Client: A tryptophan, the first of an adjacent pair, stands out at this site on the Nocardiopsis peptidase inhibitor family I36 protein. How does our antibody Fv hold it?

The target is: MSEVMRAAALTLGSAVLATALTSPPAHAQEPAAVEAAACSFYANSPYKSASKTVAARAGSSGCPNNWSFDVYLESSRWWGWARDSHVRWVGSSSRTLSAGCAGTHDHRLRIIGNNGAWTSGKTSSTVTLTC

The starting Fv is: VH: QVQLVQSGAEVKKPGSSVKVSCKTSGGTFTDYYINWVRQAPGQGPEWMGRVNLNSGATNYAQKFQGRITITADKSTSTAYMELSSLTSEDTAIYYCARAVYDPSGRYLGYWGQGTLVTVSS VL: QSVLTQPPSASGTPGQRVTISCSGSSSNIGDYDVNWYQHLPGTAPKLLMSSENKPASGVPARFSGSKSGTSASLAISGLRSEDEADYYCASEDDSLKAGVFGGGTKLTVL

The predicted pose of the binder on its target:
């Protein structure tokens, strides 16, 4: 069980999935190119939503239901990045993640999309917040 | 499997420096930290600092600020910890470690085998 | 001197329940998770418990943990000779901006 290699999700580049990637098959791409260019997703920088709460918003739009998205609200702790909150959805949606906070730490939001064939994701700017 | 392999034991004289290596294999190399923790005889473990293996960014415990340098060589997936101005109180086993991300929590679950550094005249 | 305070030793006989305390402050245990490590001589420390009460993979159910205020506790029920080891609590500290550990408790099984 220990570490599933979630790290494959960590090798993310900045991508609007499927648009610029001429990758792959079906991508020559009359209607498919339009459909691929339509699917997009984002992760906004975290902010304090209350004195002891950090929040951040992520979303996807124009994405068919073969896309799944995992979103992690993270804080930089002494040992590494902690995953303070997690949500998952299929297709198009938007969600605000929140988590309790303490002290002064860097925070970020990461969104990882997967359509069965490949994975892409985005990471927000890192912000330093004091709780 | 994530594995951390450290350089061998060292015997040092007071006033000198030591540099311990920690080569990682398995897992991903993006945006994670290698932590350095030591344990002197009869003492609890003590966090010394960390380096992000991808970016090279570091954080040091205040006790070691000015004596410690932690670096990363991304091309070989190796972290290094150098401690200068050694005294006998620096005699300890030095460990590198990194976090495990699993449902049970957020903890240093992968540890190197340890490197004994003995400081004596 | 360790930031987190543990008794230096604990003991019990096979089958008994033993607890190991870990005392901190509002700058560490009061705000942050507590982890427990088991340390057998000649080996690296091994995670036993994370987030106060979540056992690591492969840890028997007879190990349990709790946190109240600025203190944490590790309990071992049904004590066995193989439980003889050093036990360390760990957390984060706001003032030191660092991970912090207890001084350790040597558990002896009589």
């Amino acid at each position: 069980m220990s570490e599933v290699m979630r790290a494959a999700a960590l090798t993310l580049g900045s991508a609007v999935l499927a648009t610029a990637l001429t990758s792959p098959p079906a991508h020559a791409q009359e209607p498919a190119a339009v459909e691929a260019a339509a699917c997009s997703f984002y992760a906004n920088s975290p902010y304090k939503s209350a004195s002891k709460t950090v929040a951040a918003r992520a979303g996807s739009s124009g994405c068919p239901n073969n896309w799944s998205f995992d979103v992690y609200l993270e804080s930089s702790r002494w040992w590494g990045w902690a995953r303070d909150s997690h949500v998952r959805w299929v297709g198009s949606s938007s969600r605000t993640l929140s988590a309790g906070c303490a002290g002064t730490h860097d925070h970020r939001l990461r969104i990882i999309g997967n359509n069965g064939a490949w994975t892409s994701g985005k990471t927000s700017s890192t912000v330093t917040l004091t709780c | 499997q994530v594995q951390l392999v450290q350089s061998g034991a060292e015997v040092k004289k007071p006033g000198s420096s030591v540099k311990v290596s920690c080569k990682t294999s398995g897992g991903t190399f993006t945006d994670y930290y290698i932590n350095w923790v030591r344990q002197a005889p009869g003492q609890g473990p003590e966090w010394m600092g960390r380096v992000n293996l991808n970016s090279g960014a570091t954080n040091y415990a205040q006790k070691f600020q000015g004596r410690i340098t932690i670096t990363a060589d991304k091309s070989t997936s190796t972290a290094y910890m150098e401690l200068s101005s050694l005294t006998s109180e620096d005699t300890a086993i030095y460990y590198c470690a990194r976090a495990v991300y699993d449902p049970s929590g957020r903890y240093l679950g992968y540890w190197g085998q340890g490197t004994l550094v003995t400081v004596s005249s | 001197q360790s930031v987190l305070t543990q008794p230096p030793s604990a003991s019990g006989t096979p089958g008994q329940r033993v607890t190991i305390s870990c005392s901190g402050s509002s700058s560490n245990i009061g705000d942050y998770d507590v982890n427990w490590y088991q340390h057998l001589p000649g080996t690296a420390p091994k995670l036993l418990m994370s987030s106060e009460n979540k056992p690591a993979s492969g840890v028997p159910a007879r190990f349990s943990g709790s946190k109240s205020g600025t203190s944490a506790s590790l309990a071992i029920s049904g004590l066995r000779s193989e439980d003889e080891a050093d036990y360390y609590c760990a957390s984060e500290d706001d003032s030191l901006k660092a991970g912090v550990f207890g001084g350790g408790t040597k558990l002896t099984v009589l």

Consultant: Numbering sequentially along each chain, that is target Trp78, which lies against heavy-chain Trp47, Arg50 and Leu108 and light-chain Glu92. Its neighbour Trp79 rests mainly on CDR-H3. Every structure and binding effect here is computed rather than measured.

Client: Does the mutant with heavy-chain threonine 28 to valine and light-chain glutamate 92 to glutamine bind more tightly?

Consultant: No, predicted binding is far weaker, and no reliable pose emerges. Glutamine cannot keep Glu92's salt bridge to target Arg77. That is the likelier cause, since Thr28 has no steady contact, but the mutations are not separated.

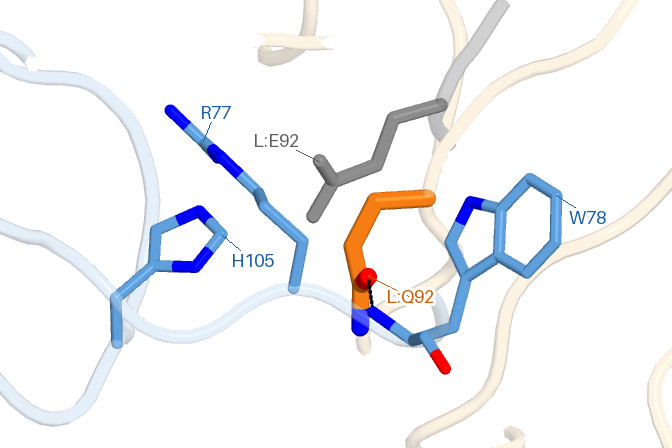
Light-chain glutamate 92 (gray) to glutamine (orange), with target Arg77, Trp78 and His105 (blue). Throughout, dashed lines are the polar contacts of just the one model drawn; the description keeps to bonds found in a majority of the models.

Client: Would light-chain glycine 99 to lysine improve our hit?

Consultant: No, it is a predicted setback. This CDR-L3 glycine grazes target Trp78, whereas lysine finds no lasting partner and the pose changes. There may be little room for a side chain.

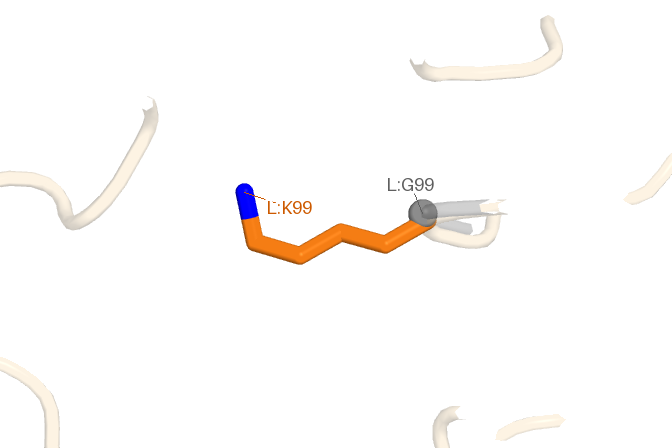
Light-chain glycine 99 to lysine, with the old binder overlaid on the new pose.

Client: Is heavy-chain arginine 50 to serine, with light-chain serine 91 to asparagine, bad news?

Consultant: Yes, modelled binding weakens. Arg50 hydrogen-bonds to target Ser76 and the backbone of Arg77 and Trp78, while the short serine just rests against Trp79. Light-chain position 91 loses its faint contact with Trp78, and the pose shifts. Either mutation could be responsible.

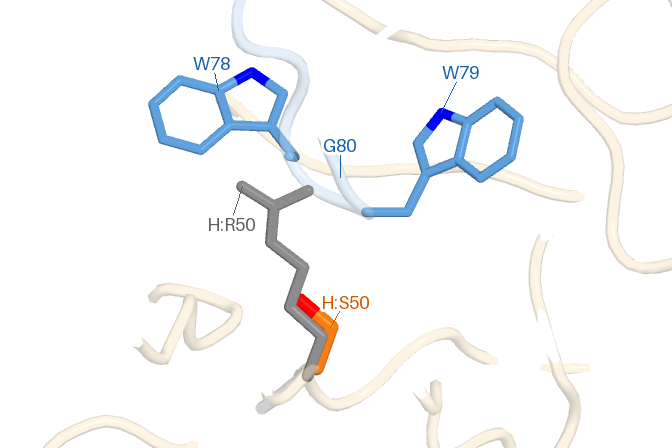
Heavy-chain arginine 50 to serine, overlaid in the new pose, with target Trp78, Trp79 and Gly80.

Client: Does heavy-chain glycine 26 to glutamine, with light-chain glycine 99 to serine, tighten binding?

Consultant: No, it is predicted to be much weaker, with no dependable pose. Gly26 has no steady contact, while Gly99 borders target Trp78. Losing either glycine might distort its loop.

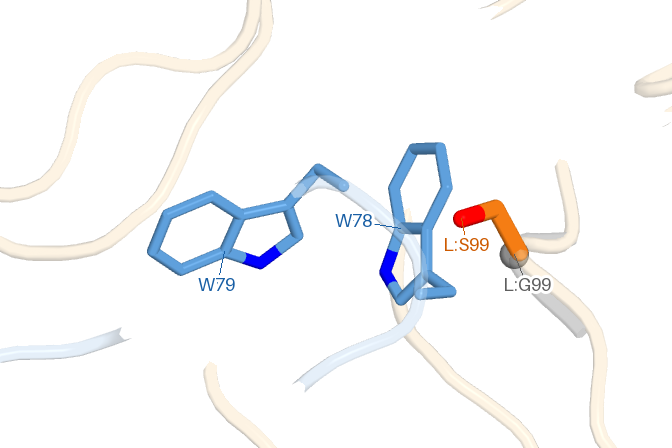
Light-chain glycine 99 to serine, overlaid on the earlier pose, with target Trp78 and Trp79.

Client: Would light-chain aspartate 31 to glutamate plus light-chain glycine 99 to glutamine be an upgrade?

Consultant: No, a large computed setback. Asp31 originally lies against target Ala102, but the mutant cannot be placed confidently. Position 99 is again a suspect, though not isolated here.

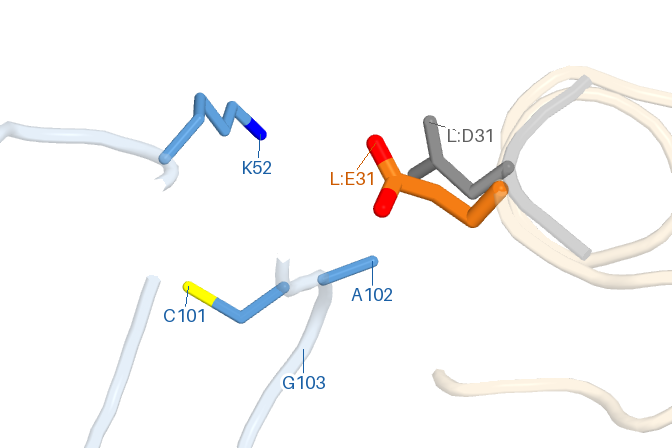
Light-chain aspartate 31 to glutamate, overlaid on the earlier pose, with target Lys52, Cys101, Ala102 and Gly103.

Client: Does heavy-chain tyrosine 110 to lysine hurt?

Consultant: Yes, predicted binding falls. Neither residue steadily touches the target from this CDR-H3 position, yet the pose changes. The contacts do not explain it.

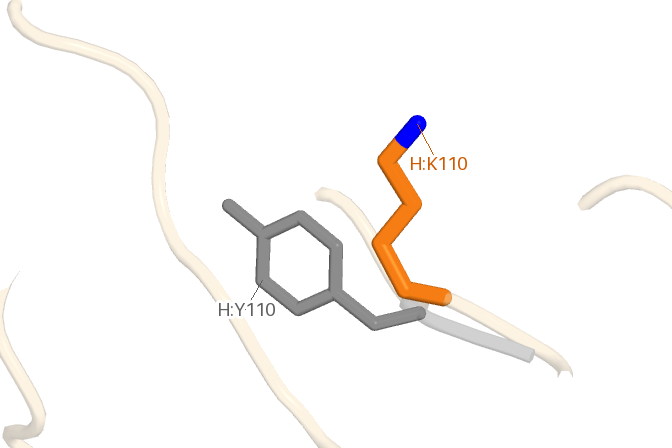
Heavy-chain tyrosine 110 to lysine, with the old binder overlaid on the new pose.

Client: Does the heavy-chain tyrosine 107 to glycine mutant bind more tightly?

Consultant: Yes, it is predicted to, and it replaces the starting design as the reference. The tyrosine has no stable contact, while glycine brushes target Trp79 and heavy-chain Tyr33 gains packing against target Trp81. Removing bulk may help CDR-H3 settle.

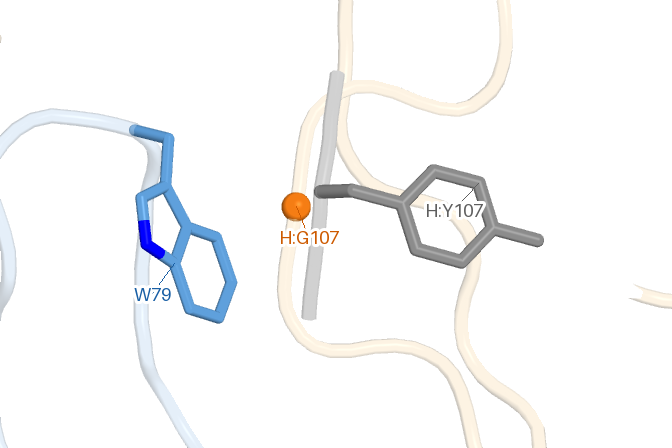
Heavy-chain tyrosine 107 to glycine, with target Trp79.

Client: Would light-chain tyrosine 32 to threonine improve on that?

Consultant: No, a large predicted setback. The CDR-L1 ring spans target Arg77, Ala102 and His105, while threonine scarcely reaches Arg77 and His105. This patch seems to need a broad side chain.

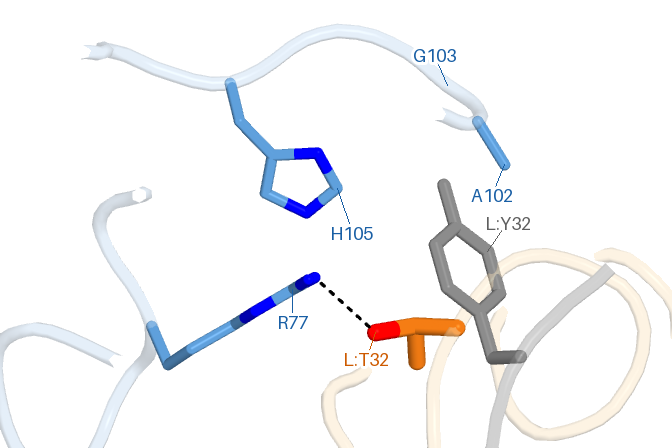
Light-chain tyrosine 32 to threonine, with target Arg77, Ala102, Gly103 and His105.

Client: Are heavy-chain tyrosine 33 to valine and heavy-chain tyrosine 101 to leucine bad news together?

Consultant: Neither good nor bad in the model, so the reference stays. Position 33 trades packing on target Trp81 for Gly80, and position 101 still only skims target Arg83. Light-chain Asp33 gains a salt bridge to target Arg77. Neither ring appears essential.

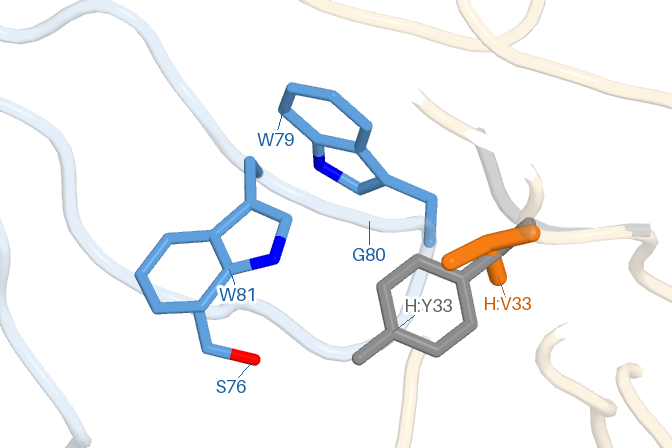
Heavy-chain tyrosine 33 to valine, with target Ser76, Trp79, Gly80 and Trp81.

Client: Does light-chain glycine 99 to leucine strengthen binding?

Consultant: No, computed binding is far weaker, without a credible pose. Leucine often suits a tryptophan neighbour, but beside target Trp78 it probably lacks room.

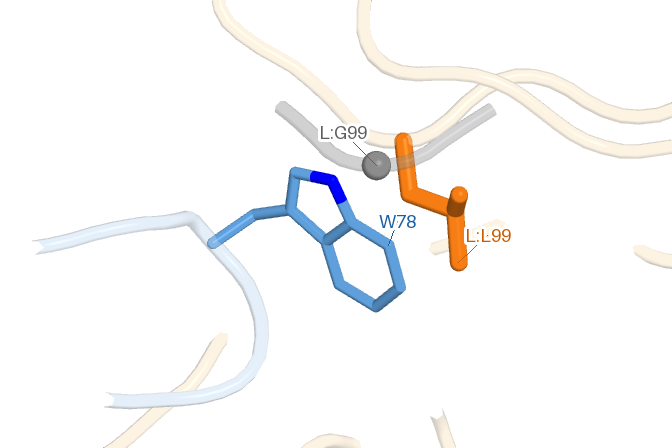
Light-chain glycine 99 to leucine, with target Trp78.

Client: Would swapping in heavy-chain arginine 106 to tyrosine help?

Consultant: No, a major predicted setback. Tyrosine lies against target Trp79 and Arg83 but gives up arginine's salt bridge to Asp84 and hydrogen bond to the Arg83 backbone. Light-chain Tyr32 and Glu92 also lose contacts with target Arg77, so the ring may disturb the wider fit.

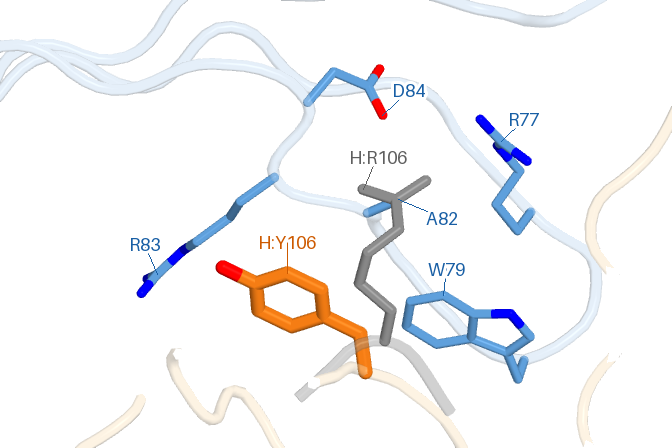
Heavy-chain arginine 106 to tyrosine, with target Arg77, Trp79, Ala82, Arg83 and Asp84.

Client: Is heavy-chain arginine 50 to valine, with light-chain tyrosine 32 to asparagine, harmful?

Consultant: Yes, severely, by prediction. Valine cannot make arginine's hydrogen bonds to target Ser76 through Trp78, and asparagine reduces tyrosine's packing to a glancing contact with target His105. Both losses plausibly contribute.

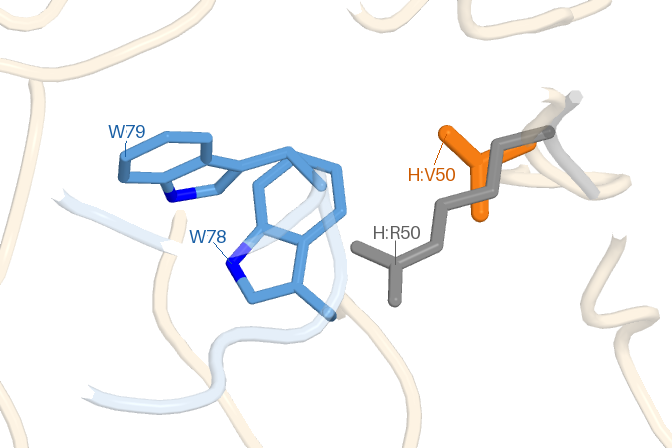
Heavy-chain arginine 50 to valine, overlaid in the new pose, with target Trp78 and Trp79.

Client: Does light-chain aspartate 94 to proline give tighter binding?

Consultant: No, expected binding is essentially unchanged, and the reference stays. Proline gives up only a marginal contact with target Gly103. Elsewhere, losses such as heavy-chain Arg50's bond to target Ser76 may be offset by gains such as light-chain Asp33's salt bridge to target Arg77.

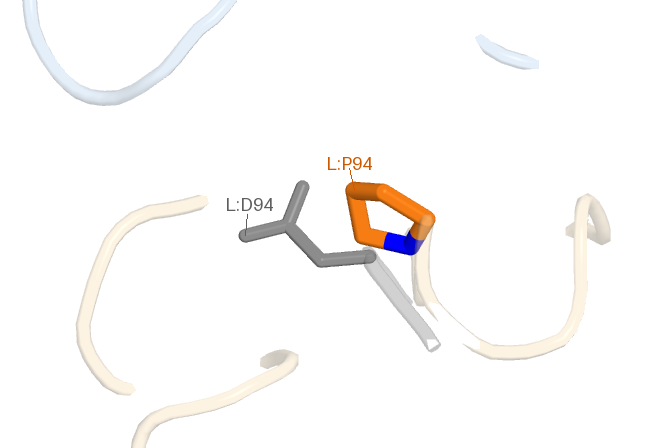
Light-chain aspartate 94 to proline, with the old binder overlaid on the new pose.

Client: Would light-chain glycine 99 to phenylalanine improve our hit?

Consultant: No, a large modelled setback. No trustworthy pose forms to support stacking on target Trp78, which again suggests a cramped position.

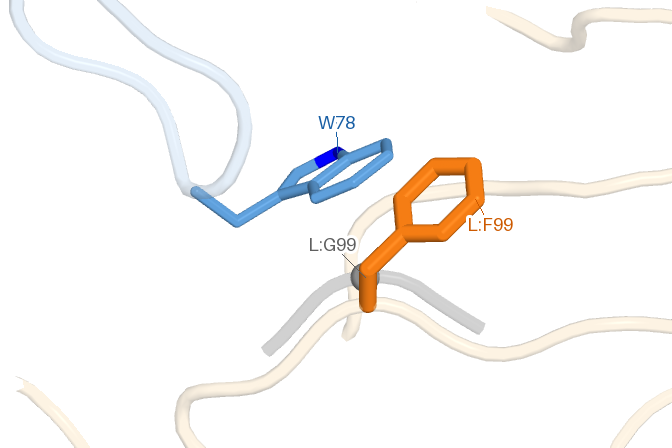
Light-chain glycine 99 to phenylalanine, with target Trp78.

Client: Is heavy-chain glycine 105 to lysine bad news?

Consultant: No, it is good news for predicted binding, and this becomes the reference. Glycine grazes target Trp79 and lysine has no steady partner, so the contacts leave the gain unexplained.

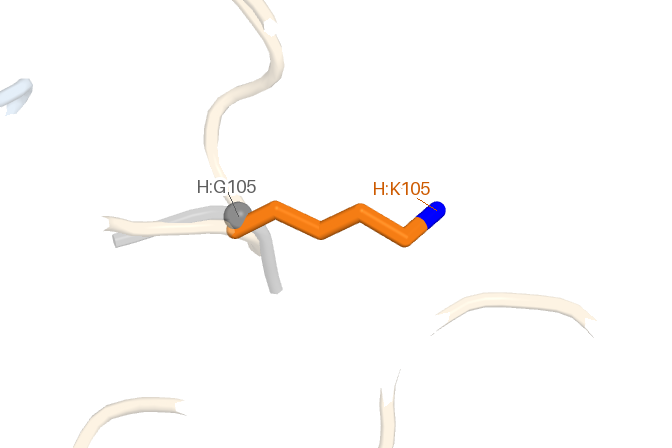
Heavy-chain glycine 105 to lysine.

Client: Does the mutant with heavy-chain asparagine 52 to tyrosine and heavy-chain arginine 106 to glycine bind more tightly?

Consultant: Yes, in the prediction, making it the new reference. Tyr52 reaches from CDR-H2 to hydrogen-bond with target Arg108, where asparagine has no steady contact. Gly106 forfeits the salt bridge to target Asp84 but removes a positive charge near target Arg77, without tyrosine's bulk. Heavy-chain Tyr33 also gains a hydrogen bond to target Ser76. Neither mutation can be credited alone.

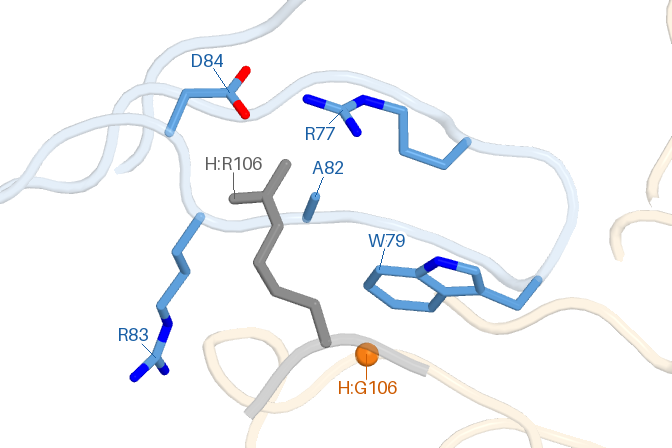
Heavy-chain arginine 106 to glycine, with target Arg77, Trp79, Ala82, Arg83 and Asp84.

Client: Would heavy-chain alanine 57 to lysine be an improvement?

Consultant: No, it is a predicted lateral change and is not kept. Lysine adds a salt bridge to target Asp106 where alanine has no partner, but the cost of shedding water may cancel the benefit.

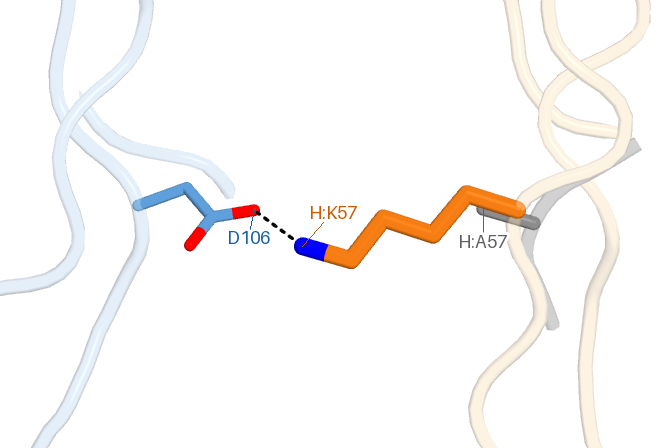
Heavy-chain alanine 57 to lysine, with target Asp106.

Client: Which design is best overall?

Consultant: The one with four heavy-chain mutations: asparagine 52 to tyrosine, glycine 105 to lysine, arginine 106 to glycine and tyrosine 107 to glycine. It is predicted to bind far better than the start, with a confidently modelled interface.

Its sequence is: VH: QVQLVQSGAEVKKPGSSVKVSCKTSGGTFTDYYINWVRQAPGQGPEWMGRVYLNSGATNYAQKFQGRITITADKSTSTAYMELSSLTSEDTAIYYCARAVYDPSKGGLGYWGQGTLVTVSS VL: QSVLTQPPSASGTPGQRVTISCSGSSSNIGDYDVNWYQHLPGTAPKLLMSSENKPASGVPARFSGSKSGTSASLAISGLRSEDEADYYCASEDDSLKAGVFGGGTKLTVL

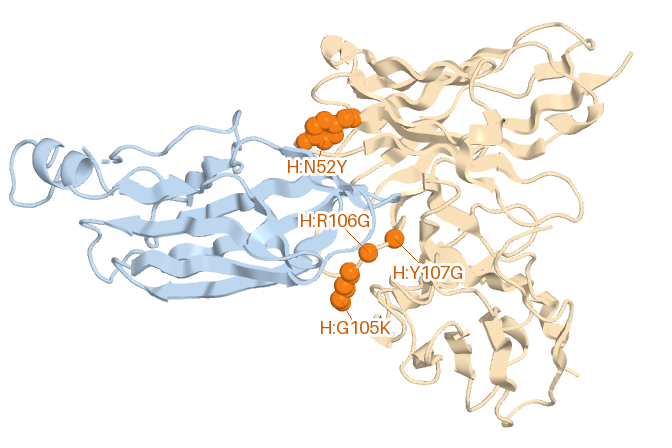
The final complex, with the target pale blue, the binder pale orange and the mutated side chains as orange spheres.

Client: So what does this target want from a binder?

Consultant: The predictions favor a hydrophobic cradle for target Trp78 and Trp79, built from heavy-chain Trp47, Ala99 and Leu108 and light-chain Ala90 and Phe101. Around it, they favor a long hydrogen-bond donor at heavy-chain 50, an aromatic ring at light-chain 32 and probably glutamate at light-chain 92, with heavy-chain Asp31 and Tyr52 engaging target Arg108. In CDR-H3 they prefer lysine at 105 and glycine at 107, plus glycine at 106 when paired with Tyr52. They argue against tyrosine at heavy-chain 106, lysine at heavy-chain 110 and, most consistently, replacing light-chain Gly99.